Side-chain edits in a minibinder against a clostridial DUF4352 protein

The site on this DUF4352 domain-containing protein from Clostridia posed a mixed chemical problem. Aromatic rings and an isoleucine lay among threonine hydroxyls and charges of both signs, so a partner had to cover nonpolar surface while satisfying the polar groups beside it.

Target sequence: MGETLTTNTLKITYKSSADDKGAEYFPAASGNKIIKLTFEIENISSTDQIVSVYDFKCYSDDVASSAYYYGDNGLSTTTLSSGRKATGNVYFEVPQNANSIDVEYETNYWSGNKAIFVVK

Starting minibinder, 92 residues: GTVDKDKVRAFVDKVKSGKNVRVENPPKDGVDVDYDEDKDKITVKIGDVEREFDVNDPDVVNIAGDRMVVEFSYIDPKTKRIVNVRIEAKLN

The two are predicted to dock like this:
Amino acid sequence: MGETLTTNTLKITYKSSADDKGAEYFPAASGNKIIKLTFEIENISSTDQIVSVYDFKCYSDDVASSAYYYGDNGLSTTTLSSGRKATGNVYFEVPQNANSIDVEYETNYWSGNKAIFVVK
Amino acid sequence: GTVDKDKVRAFVDKVKSGKNVRVENPPKDGVDVDYDEDKDKITVKIGDVEREFDVNDPDVVNIAGDRMVVEFSYIDPKTKRIVNVRIEAKLN
Repeated sequence: MGETLTTNTLKITYKSSADDKGAEYFPAASGNKIIKLTFEIENISSTDQIVSVYDFKCYSDDVASSAYYYGDNGLSTTTLSSGRKATGNVYFEVPQNANSIDVEYETNYWSGNKAIFVVK
Repeated sequence: GTVDKDKVRAFVDKVKSGKNVRVENPPKDGVDVDYDEDKDKITVKIGDVEREFDVNDPDVVNIAGDRMVVEFSYIDPKTKRIVNVRIEAKLN
């Protein structure tokens, strides 16, 4: 938590995590919980960079966990010009009993480049 | 609008060919896009859903370098759940 990972083009800061109750009519499935992660992404390159909440992937005990779309203040997909930052929340539905939780940001899907953050 | 029309045309070609395209949680019926250059409109078709957008709308269309993303959400009227549609192409 508080960890910053730097790629060729992006500086990605994992600011915090917390359990979240979720939206009133969209609770987590039985046996699961919702986690809220807060990230900041800075474009440290000289060119435009697309950043997207959907480039975050979550793995609980190495099993892919679903994104939760009903959280507040979510990180929107946007084009960042040089030096600009985006900050927002990323939500996932994870098993309550997960022993490990990792979150990856795919910096380039086609080359397989990613930044990996340990949540639990 | 200010978007590079050549890149939008390339995006349409990638979606139609299925090469260098990622569709998040792809539907079984597939995805298709069309581009009306004269009106600067892009139309996205996924199963029974069809939506038309201004290609210059930064909430829907994002282009940087060789990467183009078309993304939008809607609430499925039957399930009341959010459906997110995201189509990403590597243009070259």

The starting design met the target mainly through its strands. Binder Asn62, Ala64, Arg67 and Val69 surrounded target Ile50, while binder Glu71, Asn84 and Arg86 lay against target Tyr54. Binder Arg22, Arg67 and Arg86 formed salt bridges with target Asp55.

All structures and binding changes here were predicted by a computational model, and none was measured. Each mutant was made from the best design so far and compared with it, and only improvements were carried forward.

(1) Following N20D, the predicted complex was about as stable as that of the starting design. This binder loop position only grazed target Trp110, whether it held an amide or a carboxylate. Elsewhere, binder Glu24 came against target Tyr54 and binder Arg86 gained a hydrogen bond to target Ser52, without evident benefit.

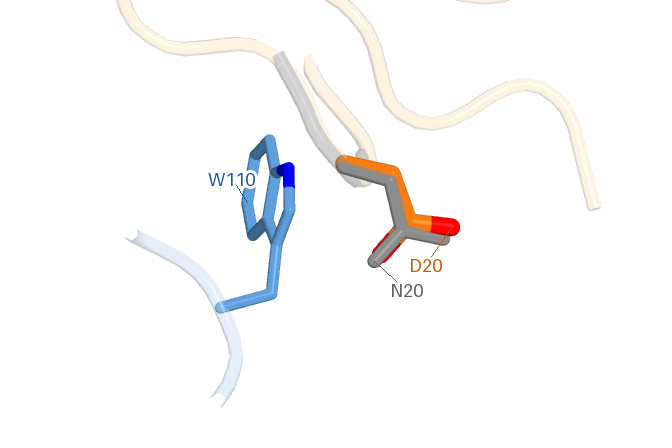
N20D, with the old side chain in gray, the new one in orange and target Trp110 in blue. Dashes in these pictures mark polar contacts in a single prediction; the discussion ignores those that don't recur across predictions.

(2) The V69W mutant fell far below the starting design in the prediction. Valine, on binder strand 6, had rested against target Ile50, but with tryptophan the binder could not be placed reliably. The indole was probably too large for the space between the two proteins.

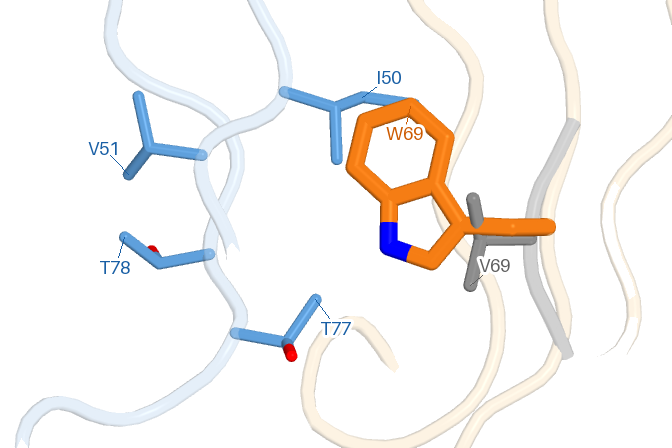
V69W laid onto the earlier design's pose, with target Ile50, Val51, Thr77 and Thr78.

(3) On this prediction, A64S would make binding much weaker. The alanine methyl on strand 5 had fitted against target Asp48, Gln49 and Ile50, and the mutant had no dependable binding arrangement. Serine adds only a hydroxyl, which suggested either a very tight fit or a penalty for burying a polar group without a partner.

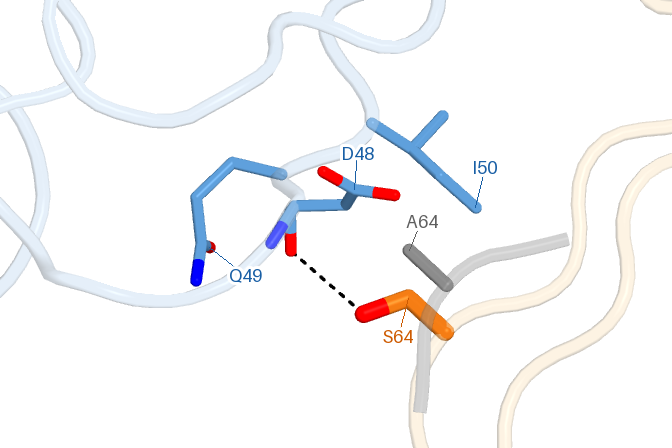
A64S beside target Asp48, Gln49 and Ile50.

(4) For A64M, modelled binding deteriorated sharply relative to the starting design. Methionine offered a nonpolar side chain to the same stretch, target Asp48 to Ile50, yet no credible complex emerged. Polarity alone therefore seemed unlikely to explain the sensitivity of this position, and lack of room could account for both results.

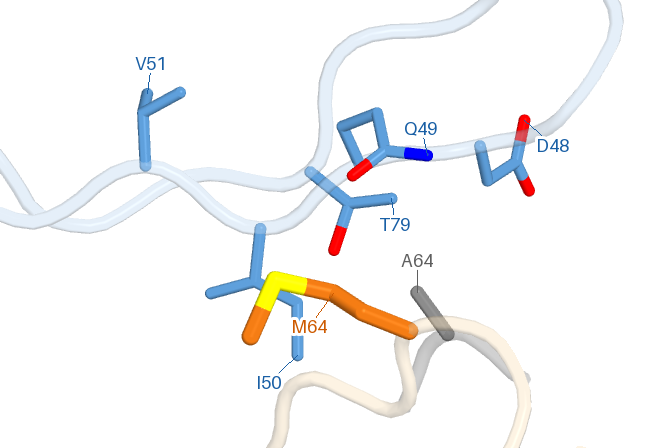
A64M superimposed on the earlier design's pose, with target Asp48, Gln49, Ile50, Val51 and Thr79.

(5) Upon I82L, the complex was predicted to form about as readily as before. Leucine on strand 7 preserved both the packing against target Tyr69 and Tyr70 and the backbone hydrogen bond to Tyr70. The position of the side chain's branch appeared to matter little.

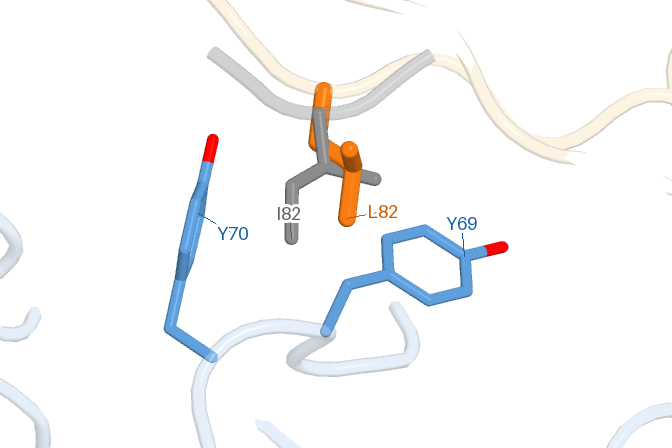
I82L with target Tyr69 and Tyr70.

(6) Following A64S/K90I, the computed complex was far less stable, and its geometry was uncertain. Binder Lys90, on strand 7, had lain against target Trp110, and binder Ala64 against target Asp48 to Ile50. Because A64S had caused a large loss alone, the result said little about isoleucine at position 90.

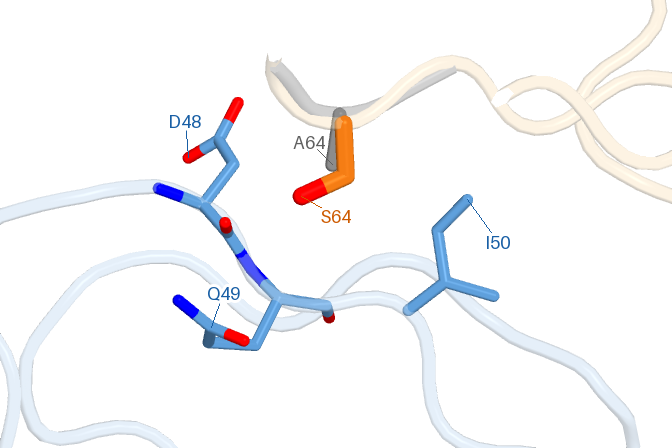
A64S from the double mutant, laid onto the earlier design's pose, with target Asp48, Gln49 and Ile50.

(7) The E71D mutant outperformed the starting design in the model and became the best design so far. Like glutamate, aspartate on strand 6 touched target Tyr54 and Thr77 and hydrogen-bonded to Thr77. Elsewhere, binder Arg22 no longer sat close to the like charge of target Lys57. That relief may have helped, as may holding the same hydrogen bond with a shorter, less flexible side chain, but the contacts did not settle the cause.

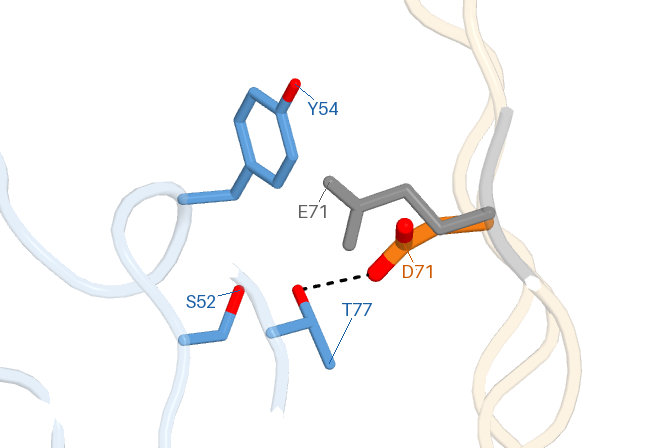
E71D among target Ser52, Tyr54 and Thr77.

(8) R22Y/V69F was predicted to make binding much weaker than in the E71D design, and gave no trustworthy placement. The first edit removed the charge on strand 1 that had paired with target Asp55 and Glu106, beside Tyr109. The second put a ring where valine had met target Ile50, recalling V69W. Either could have caused the loss.

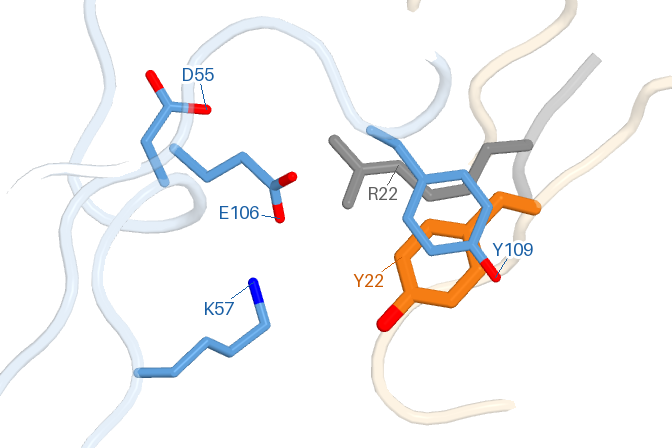
R22Y with target Asp55, Lys57, Glu106 and Tyr109.

(9) With E24A/I63W, computed binding deteriorated greatly, and the binder's position was left unresolved. Alanine could not keep the salt bridge from binder loop residue Glu24 to target Lys57. Tryptophan added bulk on strand 5, where Ile63 had only brushed target Ile50 and Thr79. The two effects were not separated.

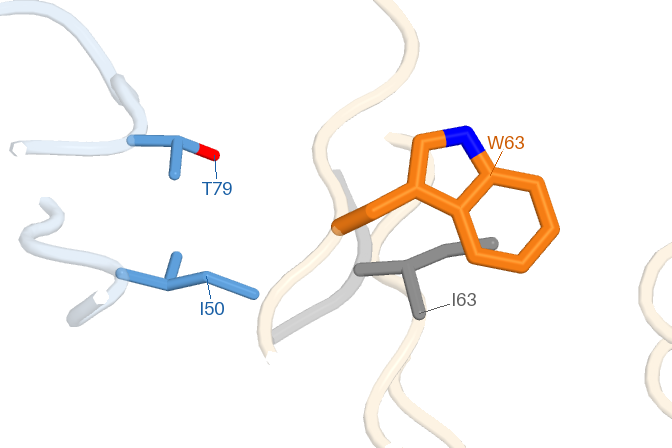
I63W near target Ile50 and Thr79.

(10) Upon R67M/I82A, the complex was expected to form far less readily, and no reliable structure was obtained. Binder Arg67, on strand 6, had covered target Ile50, hydrogen-bonded to its backbone and paired with target Asp55. Methionine could supply neither polar interaction, while alanine at binder position 82 offered less surface to target Tyr69 and Tyr70. Both edits may have contributed.

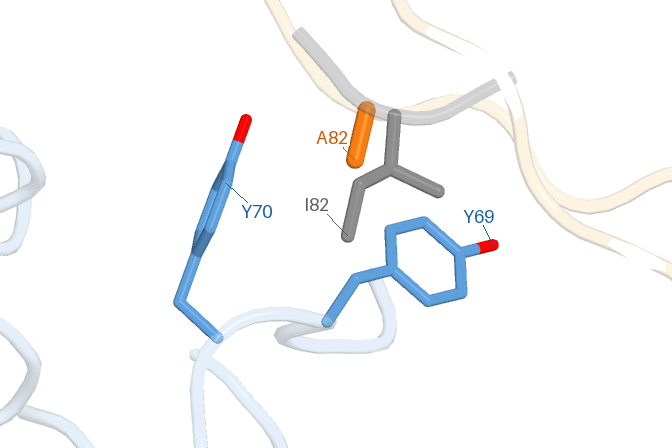
I82A with target Tyr69 and Tyr70.

(11) Following A64V, the modelled complex was much less stable than that of the E71D design and had no well-defined arrangement. Even a modest, branched hydrocarbon could not replace the methyl against target Asp48, Gln49 and Ile50. Together with serine and methionine, this pointed to a strict size limit.

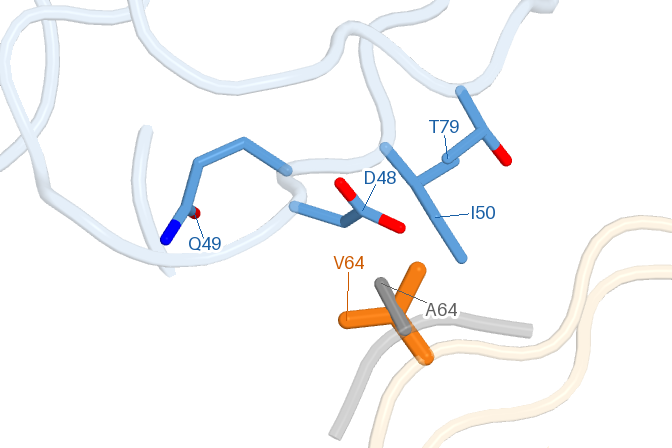
A64V beside target Asp48, Gln49, Ile50 and Thr79.

(12) The E24D/I63V mutant underperformed the best design so far by a wide predicted margin. Binder Asp24 kept the salt bridge to target Lys57, and binder Val63 still skimmed target Ile50 and Thr79, so the local contacts did not explain the loss. Farther away, binder Ile82 lost its packing against target Tyr69 and Tyr70, and binder Asn84 its hydrogen bond to target Tyr54. One or both shortened side chains may have shifted how the binder sat.

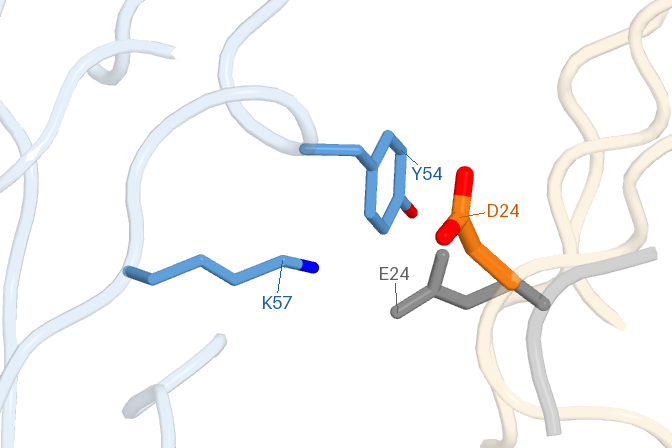
E24D with target Tyr54 and Lys57.

(13) On this prediction, I82K/R86Y would make binding much stronger, and both strand 7 edits joined E71D in the best design so far. Lys82 kept the backbone hydrogen bond and packing with target Tyr70 but left Tyr69. Tyr86 stayed against target Tyr54 and gave up the salt bridge to Asp55.

Binder Arg22 also rearranged. It gained a hydrogen bond to the backbone of target Tyr54 and contact with Trp110, although it lost Glu106 and again approached Lys57. Binder Ala64 lost contact with target Gln49. An aromatic ring may have suited Tyr54 better, with two other arginines still serving Asp55, but neither edit was tested alone.

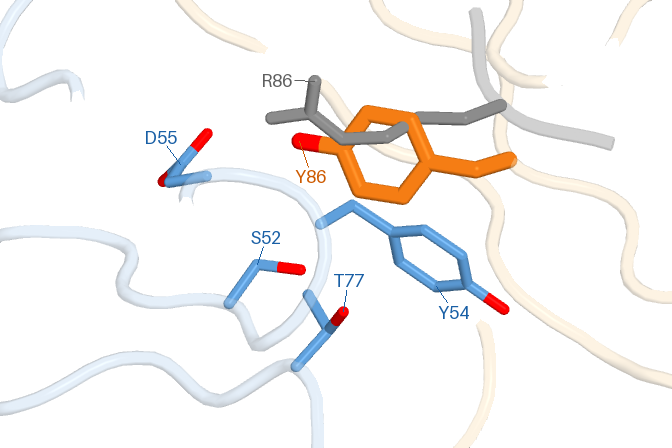
R86Y among target Ser52, Tyr54, Asp55 and Thr77.

(14) For D71M, predicted binding deteriorated relative to the E71D/I82K/R86Y design. Methionine still touched target Thr77 but lost the hydrogen bond to it, and renewed contact between binder Ala64 and target Gln49 did not compensate. The threonine appeared to favor a polar partner, preferably a short one given the earlier comparison with glutamate.

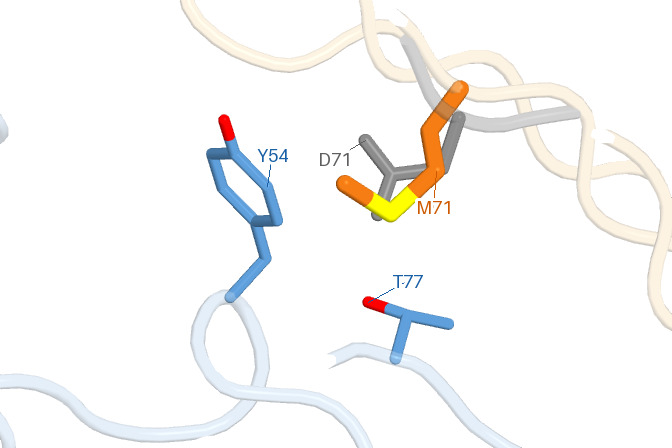
D71M with target Tyr54 and Thr77.

(15) Upon N20L, the modelled complex formed about as readily as that of the best design so far. Leucine settled against target Trp110, which asparagine had scarcely reached, but the added contact brought no clear gain. As with N20D, this loop position seemed tolerant.

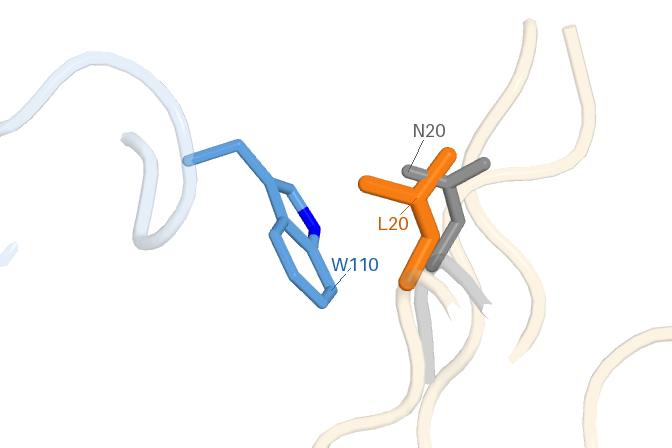
N20L next to target Trp110.

(16) Following R22N, the predicted complex was less stable. Asparagine remained against target Tyr109 and Trp110 but lost the salt bridge to Asp55 and the hydrogen bond to the Tyr54 backbone. The like-charge approach to target Lys57 disappeared, binder Arg67 reached target Thr107 and Asn108, and binder Ala64 regained target Gln49. The polar interactions of Arg22 apparently outweighed all of these.

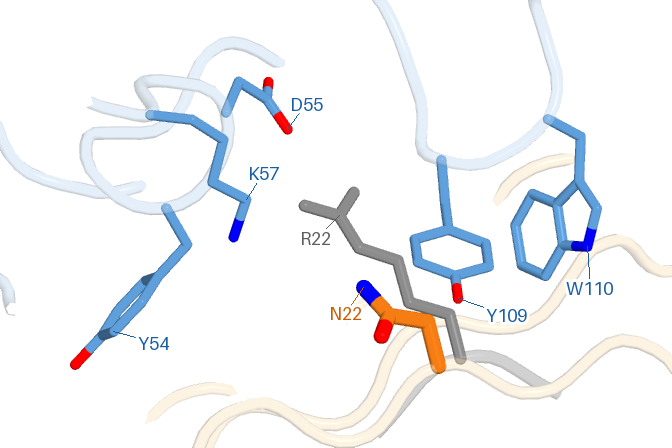
R22N with target Tyr54, Asp55, Lys57, Tyr109 and Trp110.

(17) The N84Y mutant roughly matched the best design so far in the model and was not kept. Tyrosine on strand 7 maintained contact with target Tyr69 and added a hydrogen bond to its backbone, while binder Lys82 stopped packing against target Tyr70. The gain and the loss may have cancelled.

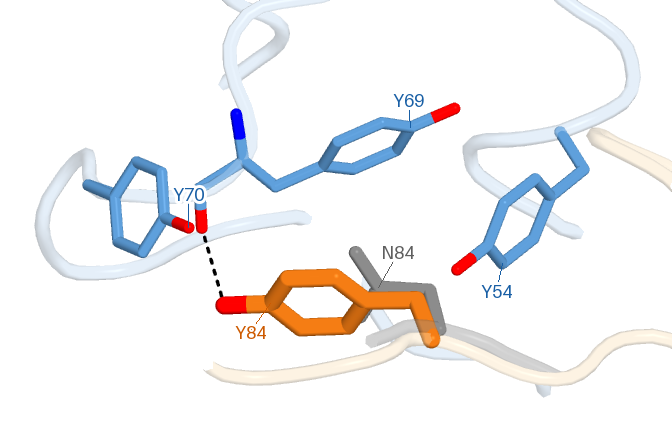
N84Y among target Tyr54, Tyr69 and Tyr70.

(18) R22M/Y86F was predicted to make binding much weaker. Methionine made no lasting contact with the target, forfeiting both the polar interactions of arginine and its packing against target Tyr109 and Trp110. Phenylalanine still lay against target Tyr54 and also touched Ser52. The contacts and the R22N result suggested a cost at position 22, although a role for the missing tyrosine hydroxyl could not be excluded.

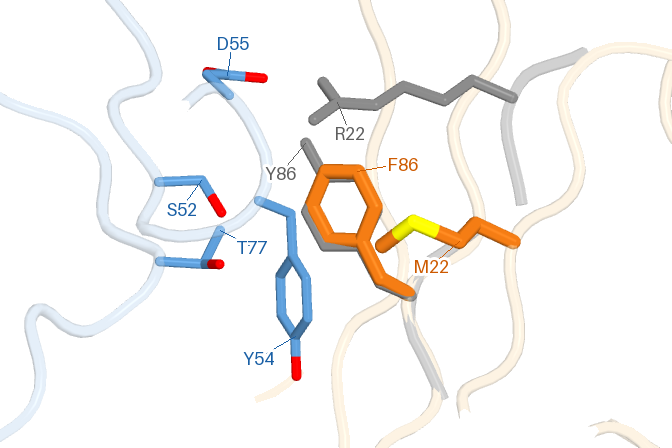
R22M/Y86F, with the old binder laid onto the new pose and target Ser52, Tyr54, Asp55 and Thr77 drawn.

(19) With R22I/K82I, computed binding deteriorated steeply. Like asparagine, isoleucine at binder position 22 touched target Tyr109 and Trp110 but bonded to neither Asp55 nor the Tyr54 backbone. The restored Ile82 made the same contacts with target Tyr70 as lysine had, and binder Glu88 gained contact with target Trp110. Loss of the arginine was the likelier cause, though the paired edits left this unproven.

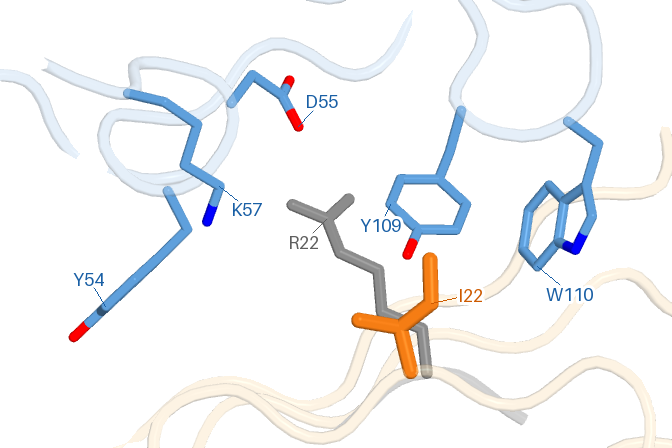
R22I with target Tyr54, Asp55, Lys57, Tyr109 and Trp110.

The best design overall was mutant 13, which carried E71D/I82K/R86Y. Its interface was modelled with confidence, and its predicted binding was far better than that of the starting design.

Final sequence: GTVDKDKVRAFVDKVKSGKNVRVENPPKDGVDVDYDEDKDKITVKIGDVEREFDVNDPDVVNIAGDRMVVDFSYIDPKTKRKVNVYIEAKLN

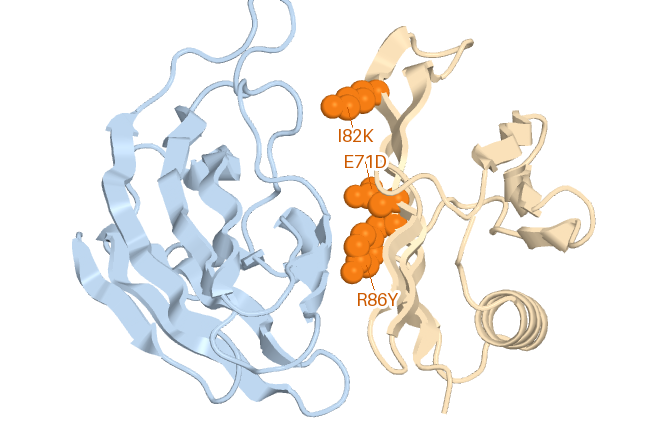
The final complex, with the target in pale blue, the binder in pale orange and the side chains of E71D/I82K/R86Y as orange spheres.

Around target Ile50, the predictions favored compact nonpolar side chains: alanine at binder position 64 and valine at 69. Every larger residue tried at 64 was strongly disfavored, as was tryptophan at 69. Binder Asn62 and Arg67 bordered this patch with hydrogen bonds, although neither was edited alone.

Around target Tyr54 and Asp55, the predictions favored arginine at binder position 22, which could pair with the carboxylate, bond to the backbone and lie against neighboring rings at once. They also favored a short hydrogen-bonding side chain, aspartate, at 71 facing target Thr77, and the combination of binder Tyr86 and Lys82 against target Tyr54 and Tyr70. Binder Glu24 and Ile63 were best left intact, on the evidence of paired edits only, whereas added contacts at 20 and 84 gave no clear benefit. The changes to avoid were crowding target Ile50 and trading the polar interactions at binder positions 22 and 71 for packing alone.